The target is a Maf-like protein from commelinid plants. Its binding site is an exposed strand, flanked by helices and loops that offer nonpolar patches, and the binder is a 77-residue miniprotein.

Target sequence: MADAIMSRMNISDYQKEGDEPTLLITSDIVVVHEGIIREKPSSKEEALQFLKGYSGGHVSTVGGVVVTNLTTGKKLGSLDKAEVYFHDIPDEIIENLIVEGVVFRVAGGLLLEHPLVLPFVEAVVGSSDSVMGLSKDLANKLIHEALLA

Starting binder: MKKLKFKKYGTNQIIAVFPAPKSPKAAEKKIKRILKKLKKLMKKNGLVPDEEDIEVEFFPLDPKNKYLLLIIPFRLN

Structure prediction before any mutation:
């Protein structure tokens, strides 16, 4: 996915005008629940289905990360995985999240750091930064590797 | 709670890494130029920036080599 994003961008057009960055990093993350990729909920019913499915269970995130060095054209890639386990989430909390509406703007309706959700997070296997987009530790390592290569 | 803090949430993002200018004003100008150029390229390629969630972070590689990270969450059009 992240590699497909970079192939959609024409890097040569970017490089023509100067002031280009040293690195471009692309990160693409998906939410997976019970083996199914969960995109943004398309309806209140779908959001309810997703959130009830996470209650007392778990959900995974999988991210592809590609670092492109614009000076050399070399690429580095990695995978960034995490799992989030939830306590039972009261129906009232789920209803409040849906009424608020932010769950419709995020993949899987998954808002790890939301004040209504966070108390019901039982455990994160991996990094919580991975769940929210990209592990800071992984990004740090890849940037160092790419700049010192 | 006032506002939800989900600036770091995003399934897709591009991060531009570039040397940090020494002065804050030079840094501000460089960020604006790179962001303008990158947004134009992204939109041309069907990538829609989430303007409200764009962030800049400081990345010191070592005491003498300092970088800025321009973080641009986006969605596919």
């Amino acid at each position: 996915m992240a590699d497909a994003i970079m192939s959609r961008m024409n890097i040569s057009d970017y490089q023509k005008e100067g002031d280009e960055p040293t690195l471009l990093i692309t990160s693409d993350i998906v939410v997976v629940h019970e083996g199914i990729i969960r995109e943004k909920p398309s309806s209140k019913e779908e959001a309810l289905q997703f959130l009830k499915g996470y209650s007392g269970g778990h959900v995974s995130t999988v991210g592809g990360v590609v670092v492109t060095n614009l000076t050399t054209g070399k690429k580095l890639g990695s995978l960034d995985k995490a799992e989030v386990y939830f306590h039972d989430i009261p129906d009232e909390i789920i209803e409040n999240l849906i009424v608020e509406g932010v769950v419709f703007r995020v993949a899987g309706g998954l808002l790890l750091e939301h004040p209504l959700v966070l108390p019901f997070v039982e455990a994160v296997v991996g990094s919580s930064d991975s769940v929210m987009g990209l592990s800071k530790d992984l990004a740090n390592k890849l940037i160092h590797e790419a700049l010192l290569a | 709670m006032k506002k939800l803090k989900f600036k770091k949430y995003g399934t897709n993002q591009i991060i531009a890494v570039f040397p940090a200018p020494k002065s804050p004003k030079a840094a501000e100008k460089k960020i604006k130029r790179i962001l303008k150029k990158l947004k134009k390229l992204m939109k041309k390629n069907g990538l829609v920036p989430d303007e409200e969630d764009i962030e800049v972070e400081f990345f010191p590689l070592d005491p003498k080599n300092k970088y800025l990270l321009l973080i641009i969450p986006f969605r596919l059009n």

All structures and outcomes here are a model's predictions, plausible but never measured. Each trial mutates the binder and is compared with the best design so far.

Problem 1. Are N12I and L61Q together predicted to hurt binding?

Solution. Yes, badly. In the binder's first strand, position 12 touches target D28 either way. On its third strand, L61 lies against target H144 and L147, whereas glutamine finds no lasting partner. Losing that nonpolar contact may be costly, though putting isoleucine beside a charge could also contribute. Both are dropped.

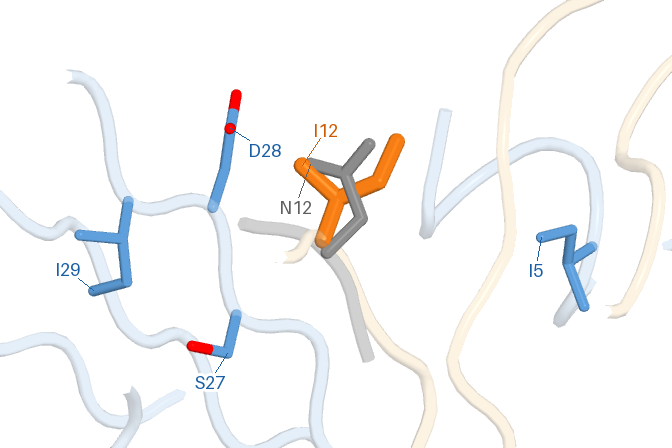
N12I near target S27, D28 and I29, with the old side chain gray, the new one orange and target residues blue. Only one of the repeated predictions is pictured each time, with dashes for its possible hydrogen bonds; the text counts only contacts that most of the models share.

Problem 2. Judge the variant with Y9W and I15V: does predicted binding drop?

Solution. Yes, it drops. Binder loop residue Y9 touches target V106 and M132 and forms a backbone hydrogen bond with M132. The larger tryptophan trades these for target V31, T61, L110, L112 and V131. In the first strand, V15 retains isoleucine's contacts with target I25. Either mutation could be responsible, and neither is kept.

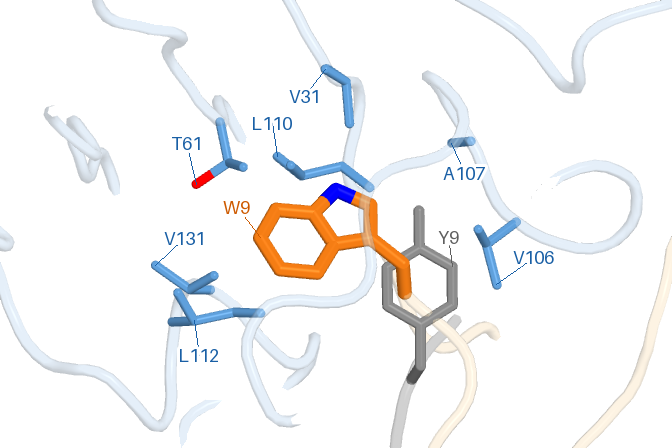
Y9W among target V31, T61, V106, L110, L112 and V131.

Problem 3. Do V17L and K37I make the modelled binder less effective?

Solution. Yes, far less. Binder V17 pairs its backbone with target T22 and L23 and nestles against L23, I25 and I143, while helix residue K37 meets target Y14 and E17. The variant cannot be placed reliably, so its contacts offer no explanation. Both mutations are discarded.

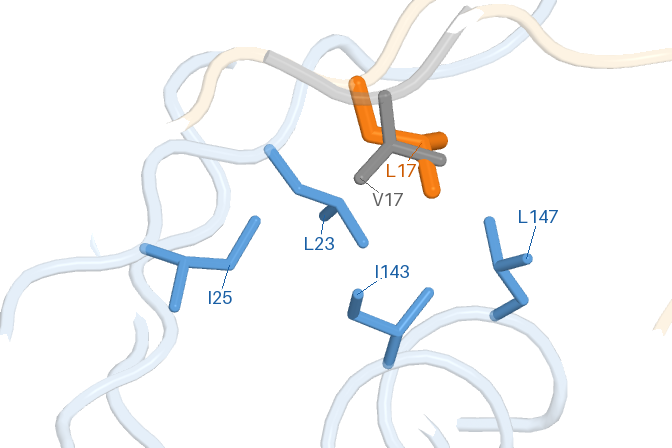
V17L beside target L23, I25, I143 and L147.

Problem 4. Would I regret ordering M42L with L47Q, going by predicted binding?

Solution. Not really; it is about the same. Binder helix position 42 stays clear of the target. On the second strand, L47 only grazes target I5 and M9, and glutamine still grazes I5, so there seems little to lose. The starting design stays.

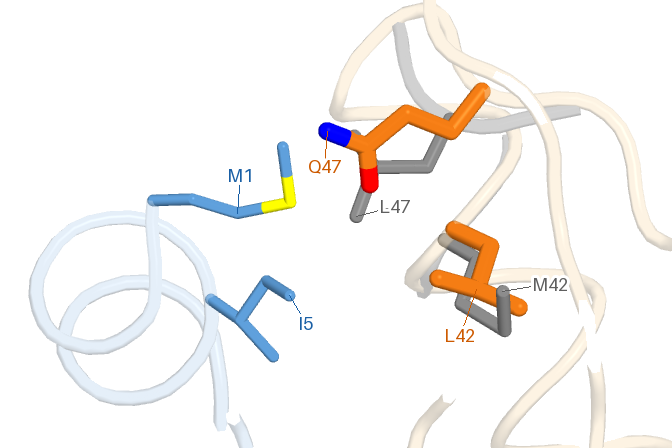
L47Q and M42L with target M1 and I5, the old binder overlaid on the new pose.

Problem 5. Say whether N45A raises predicted binding.

Solution. It doesn't; binding is essentially flat. Binder helix residue N45 touches target R8, and alanine touches both R8 and M9, suggesting that the amide is dispensable. Contacts come and go elsewhere with no net benefit, and the mutation is not adopted.

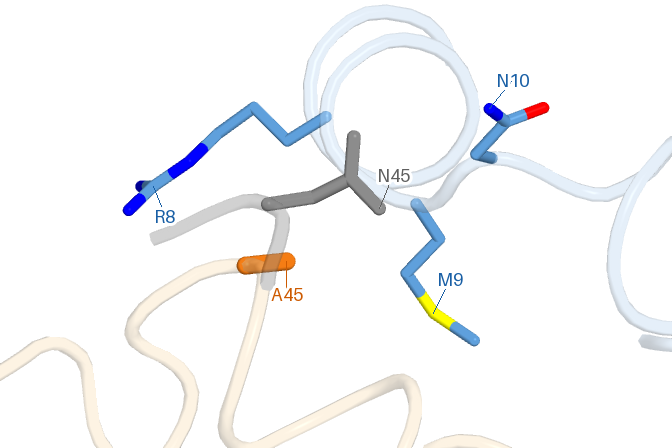
N45A next to target R8, M9 and N10.

Problem 6. Classify predicted binding with G10Q and F74Y as increased, decreased or unchanged.

Solution. Increased. Binder loop residue G10 offers only a backbone hydrogen bond to target M132. Glutamine rests against target I29 and M132 and hydrogen bonds to the backbone of A107, while binder T11 takes over the backbone bond. On the fourth strand, F74 touches target I5, whereas tyrosine's added hydroxyl allows a hydrogen bond to target D28. Either could explain the gain, and both are carried forward.

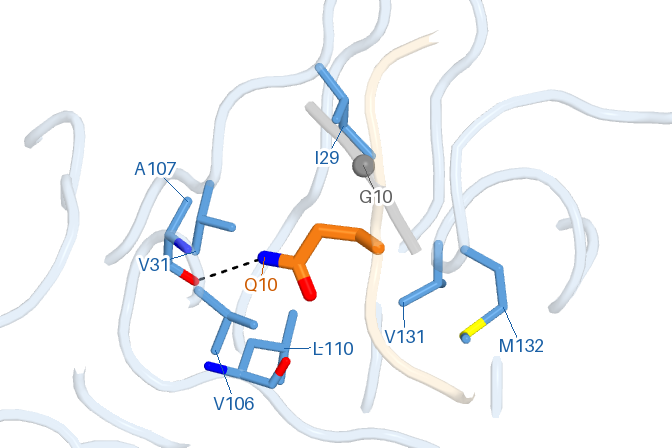
G10Q among target I29, V106, A107 and M132.

Problem 7. Before I order Q13E with L61Y, are they expected to hurt binding?

Solution. Yes, severely. Binder strand position 13 keeps its backbone bond to target S27 but, as glutamate, loses target L134. Tyrosine at 61 abandons target H144, L147 and L148 for N140. Like trial 1, this suggests that leucine suits that helical surface, although the new charge may also matter. Neither is kept.

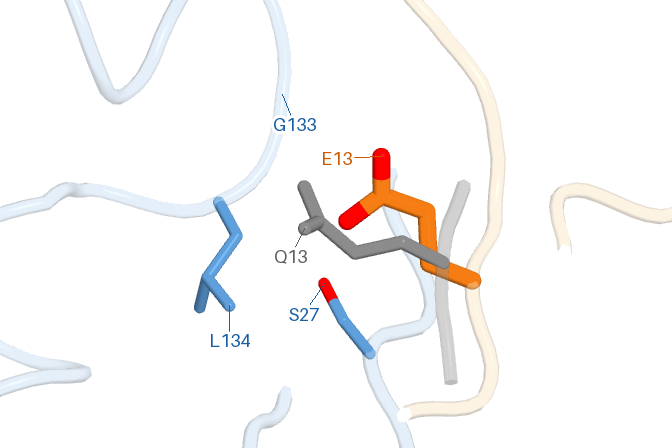
Q13E beside target S27, G133 and L134.

Problem 8. Judge L76Y: does modelled binding drop?

Solution. No, it climbs. On the binder's fourth strand, L76 merely brushes target M1 and K40. Tyrosine lies against target D28 and hydrogen bonds to it, and the binder resettles with its N12 also touching D28. A hydroxyl able to reach this carboxylate probably explains the gain. L76Y joins the best design so far.

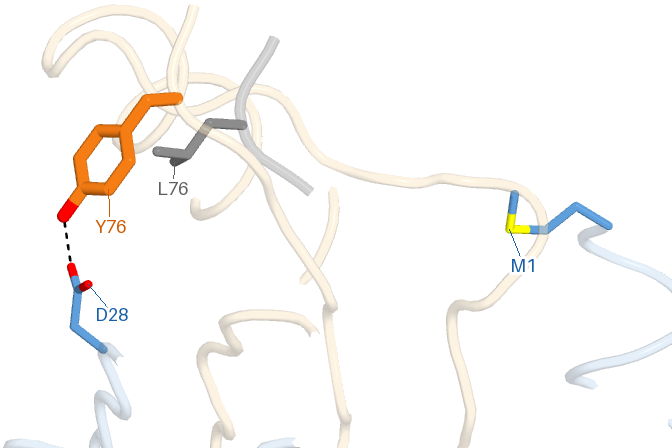
L76Y with target M1 and D28.

Problem 9. Do P24R and E52R render the binder less effective in the model?

Solution. Yes, less effective. Binder helix residue P24 and loop residue E52 skim target M9 and M1 respectively, and neither arginine finds a partner. The binder moves, and its L61 exchanges target L147 and L148 for N140, so the harm may be indirect. Both are dropped.

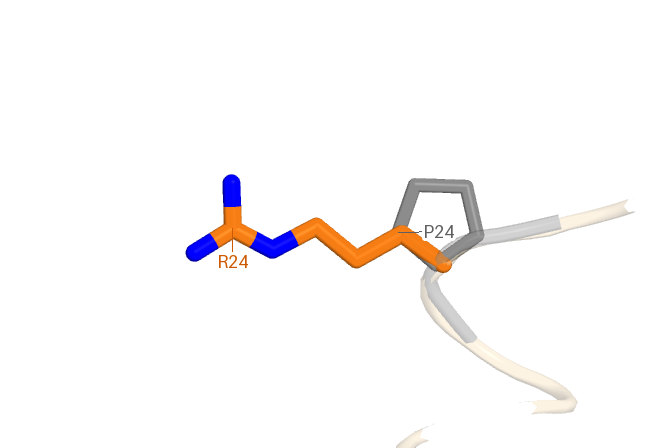
P24R, with the old binder overlaid on the new pose and no target residue close enough to draw.

Problem 10. Is V56P a mutation I'd regret, on predicted binding?

Solution. Probably; binding gets worse. V56, on the binder's third strand, has only a glancing contact with target I5, and proline has none. Lacking a backbone NH, proline may disturb the strand leading to binder L61, which loses target L147 and L148. Valine stays.

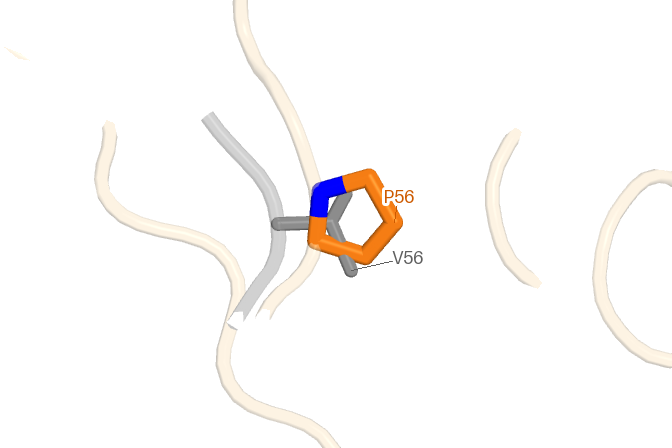
V56P, with the old binder overlaid on the new pose and no target residue in range.

Problem 11. Say whether L4F with E52N raises expected binding.

Solution. It doesn't; it lowers it. Binder loop position 4 goes from having no partner to touching target H114 and P115, with a backbone hydrogen bond to E100. Position 52 loses its faint contact with target M1. As the binder shifts, its L61 again leaves target L147 and L148, which may outweigh the additions. Both are rejected.

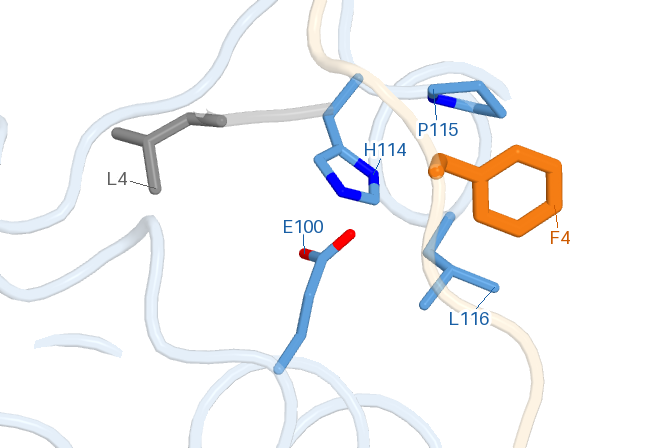
L4F near target E100, H114 and P115, the old binder overlaid on the new pose.

Problem 12. Classify the predicted effect of T11G on binding.

Solution. Decreased. This binder loop position keeps its backbone bond to target M132, so local contacts don't explain the result. Glycine may loosen the loop, and the repositioned binder loses L61's contacts with target L147 and L148. Threonine stays.

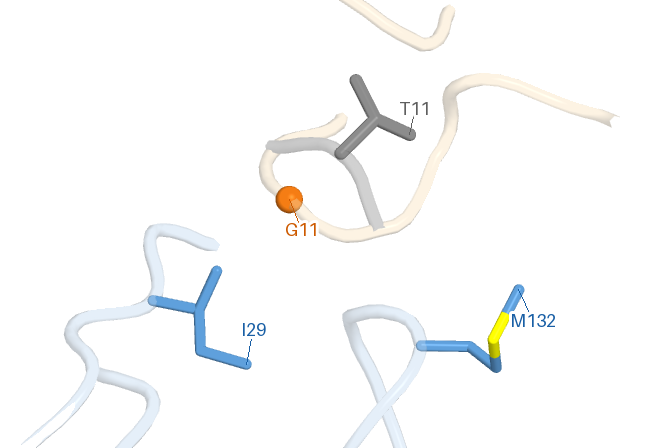
T11G beside target I29 and M132.

Problem 13. Are K64R and K66Q predicted to hurt binding?

Solution. No, they are essentially neutral. These binder positions, in a loop and the fourth strand, have no persistent target contact before or after, which probably explains the tolerance. Neither is adopted.

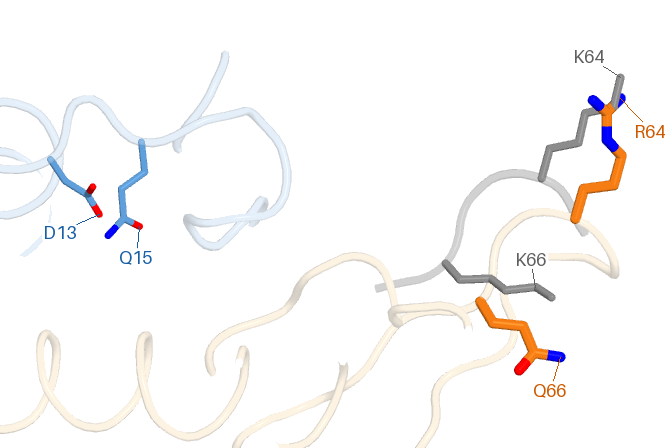
K66Q and K64R with target D13 and Q15.

Problem 14. Judge K64N: does computed binding drop?

Solution. No, it holds about steady. Asparagine, like lysine and arginine, leaves this binder loop position without a partner, so its charge seems unimportant despite some movement of the binder. Lysine stays.

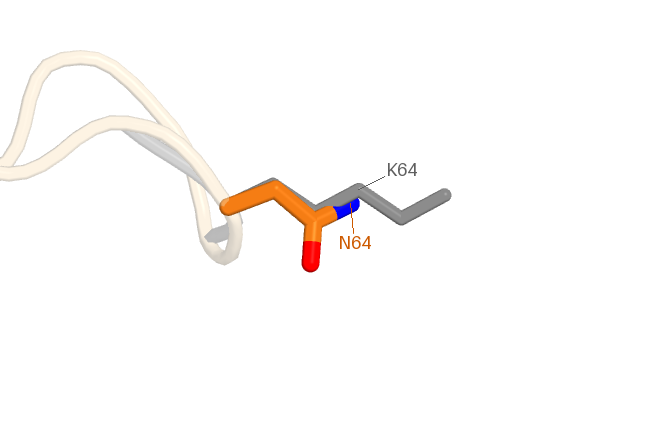
K64N, with the old binder overlaid on the new pose and no target residue near enough to show.

Problem 15. Do Y9I and V17Q make the binder less effective, as modelled?

Solution. Yes, much less. Binder Y9 now lies against target V102, V106 and L111, whereas isoleucine only brushes the latter two. Q17 retains the strand pairing and contact with target L23, but brings a polar amide into nonpolar surroundings. Binder T11 also loses its bond to target M132. The blame cannot be divided, and both are discarded.

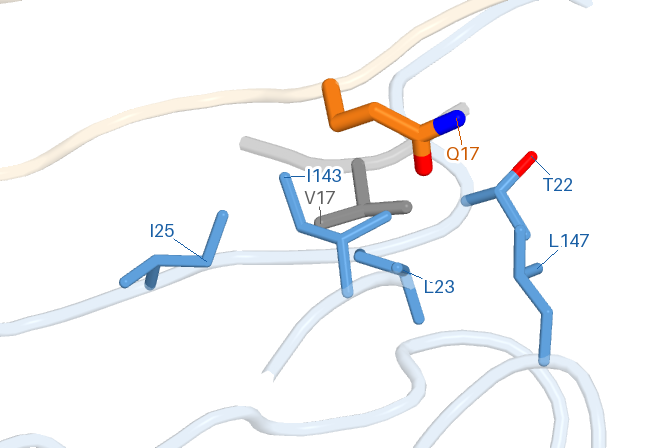
V17Q among target T22, L23, I25, I143 and L147.

Problem 16. Would I regret F18Y with P63M, judging by predicted binding?

Solution. Probably; it worsens. Binder strand residue F18 skims target P21 and T22, while tyrosine touches D19, E20 and P21 and hydrogen bonds to the D19 backbone. Loop position 63 contacts nothing either way. Binder helix residues I34 and L38 lose target P21 and L24 respectively, perhaps outweighing the new bond. Neither mutation is kept.

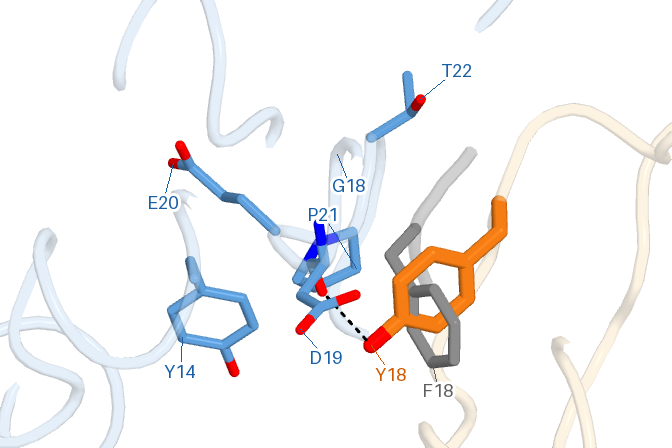
F18Y near target D19, E20, P21 and T22.

Problem 17. Say whether I15V alone raises predicted binding.

Solution. It doesn't; it lowers it. Both side chains touch target I25, and the backbone bond survives, so the contacts give no clear reason. Valine is a carbon shorter and may fill the space less well, which could also have contributed in trial 2. Isoleucine stays.

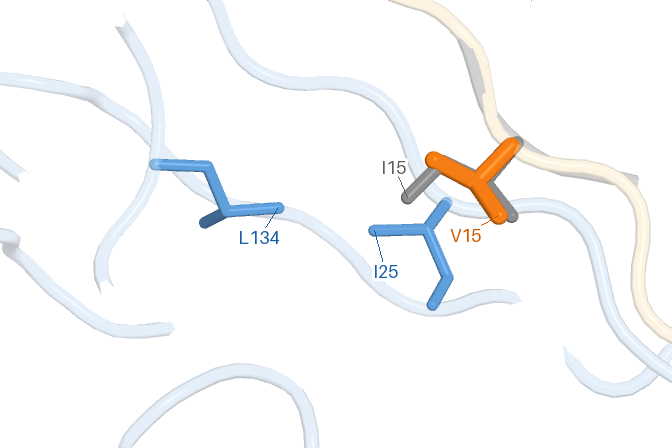
I15V beside target I25 and L134.

The best design overall comes from trial 8 and carries G10Q, F74Y and L76Y. It is predicted to bind far better than the start, with a confidently modelled interface.

Final binder: MKKLKFKKYQTNQIIAVFPAPKSPKAAEKKIKRILKKLKKLMKKNGLVPDEEDIEVEFFPLDPKNKYLLLIIPYRYN

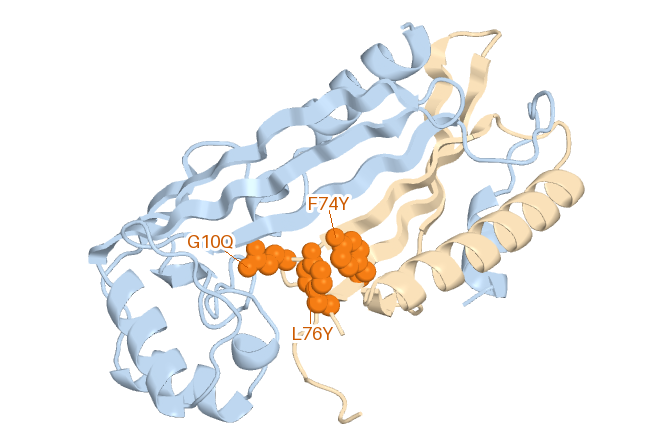
The final complex, with the target pale blue, the binder pale orange and side chains that differ from the start as orange spheres.

The predictions favor a binder whose Q13, I15 and V17 pair along the target strand from T22 to S27, with isoleucine at 15 and, tentatively, a small nonpolar side chain at 17. They favor tyrosine at 76, donating a hydrogen bond to target D28. Q10 and Y74 helped as a pair, though in the final model Q10 retains only target M132 and Y74 has no firm contact. In the binder's loop, tyrosine at 9 covers target V102, V106 and L111, and threonine at 11 bonds through its backbone to target M132.

Binder F59, L61, Y67 and L69 supply nonpolar cover for the target helix from N140 to L148, and variants that pull L61 off it consistently fare worse. The predictions argue against glycine at 11, valine at 15, proline at 56 and, less certainly, replacing Y9, V17 or L61. Binder positions 42, 45, 47, 64 and 66 tolerate the changes tried, while new peripheral contacts appear to be a poor trade when established ones are lost.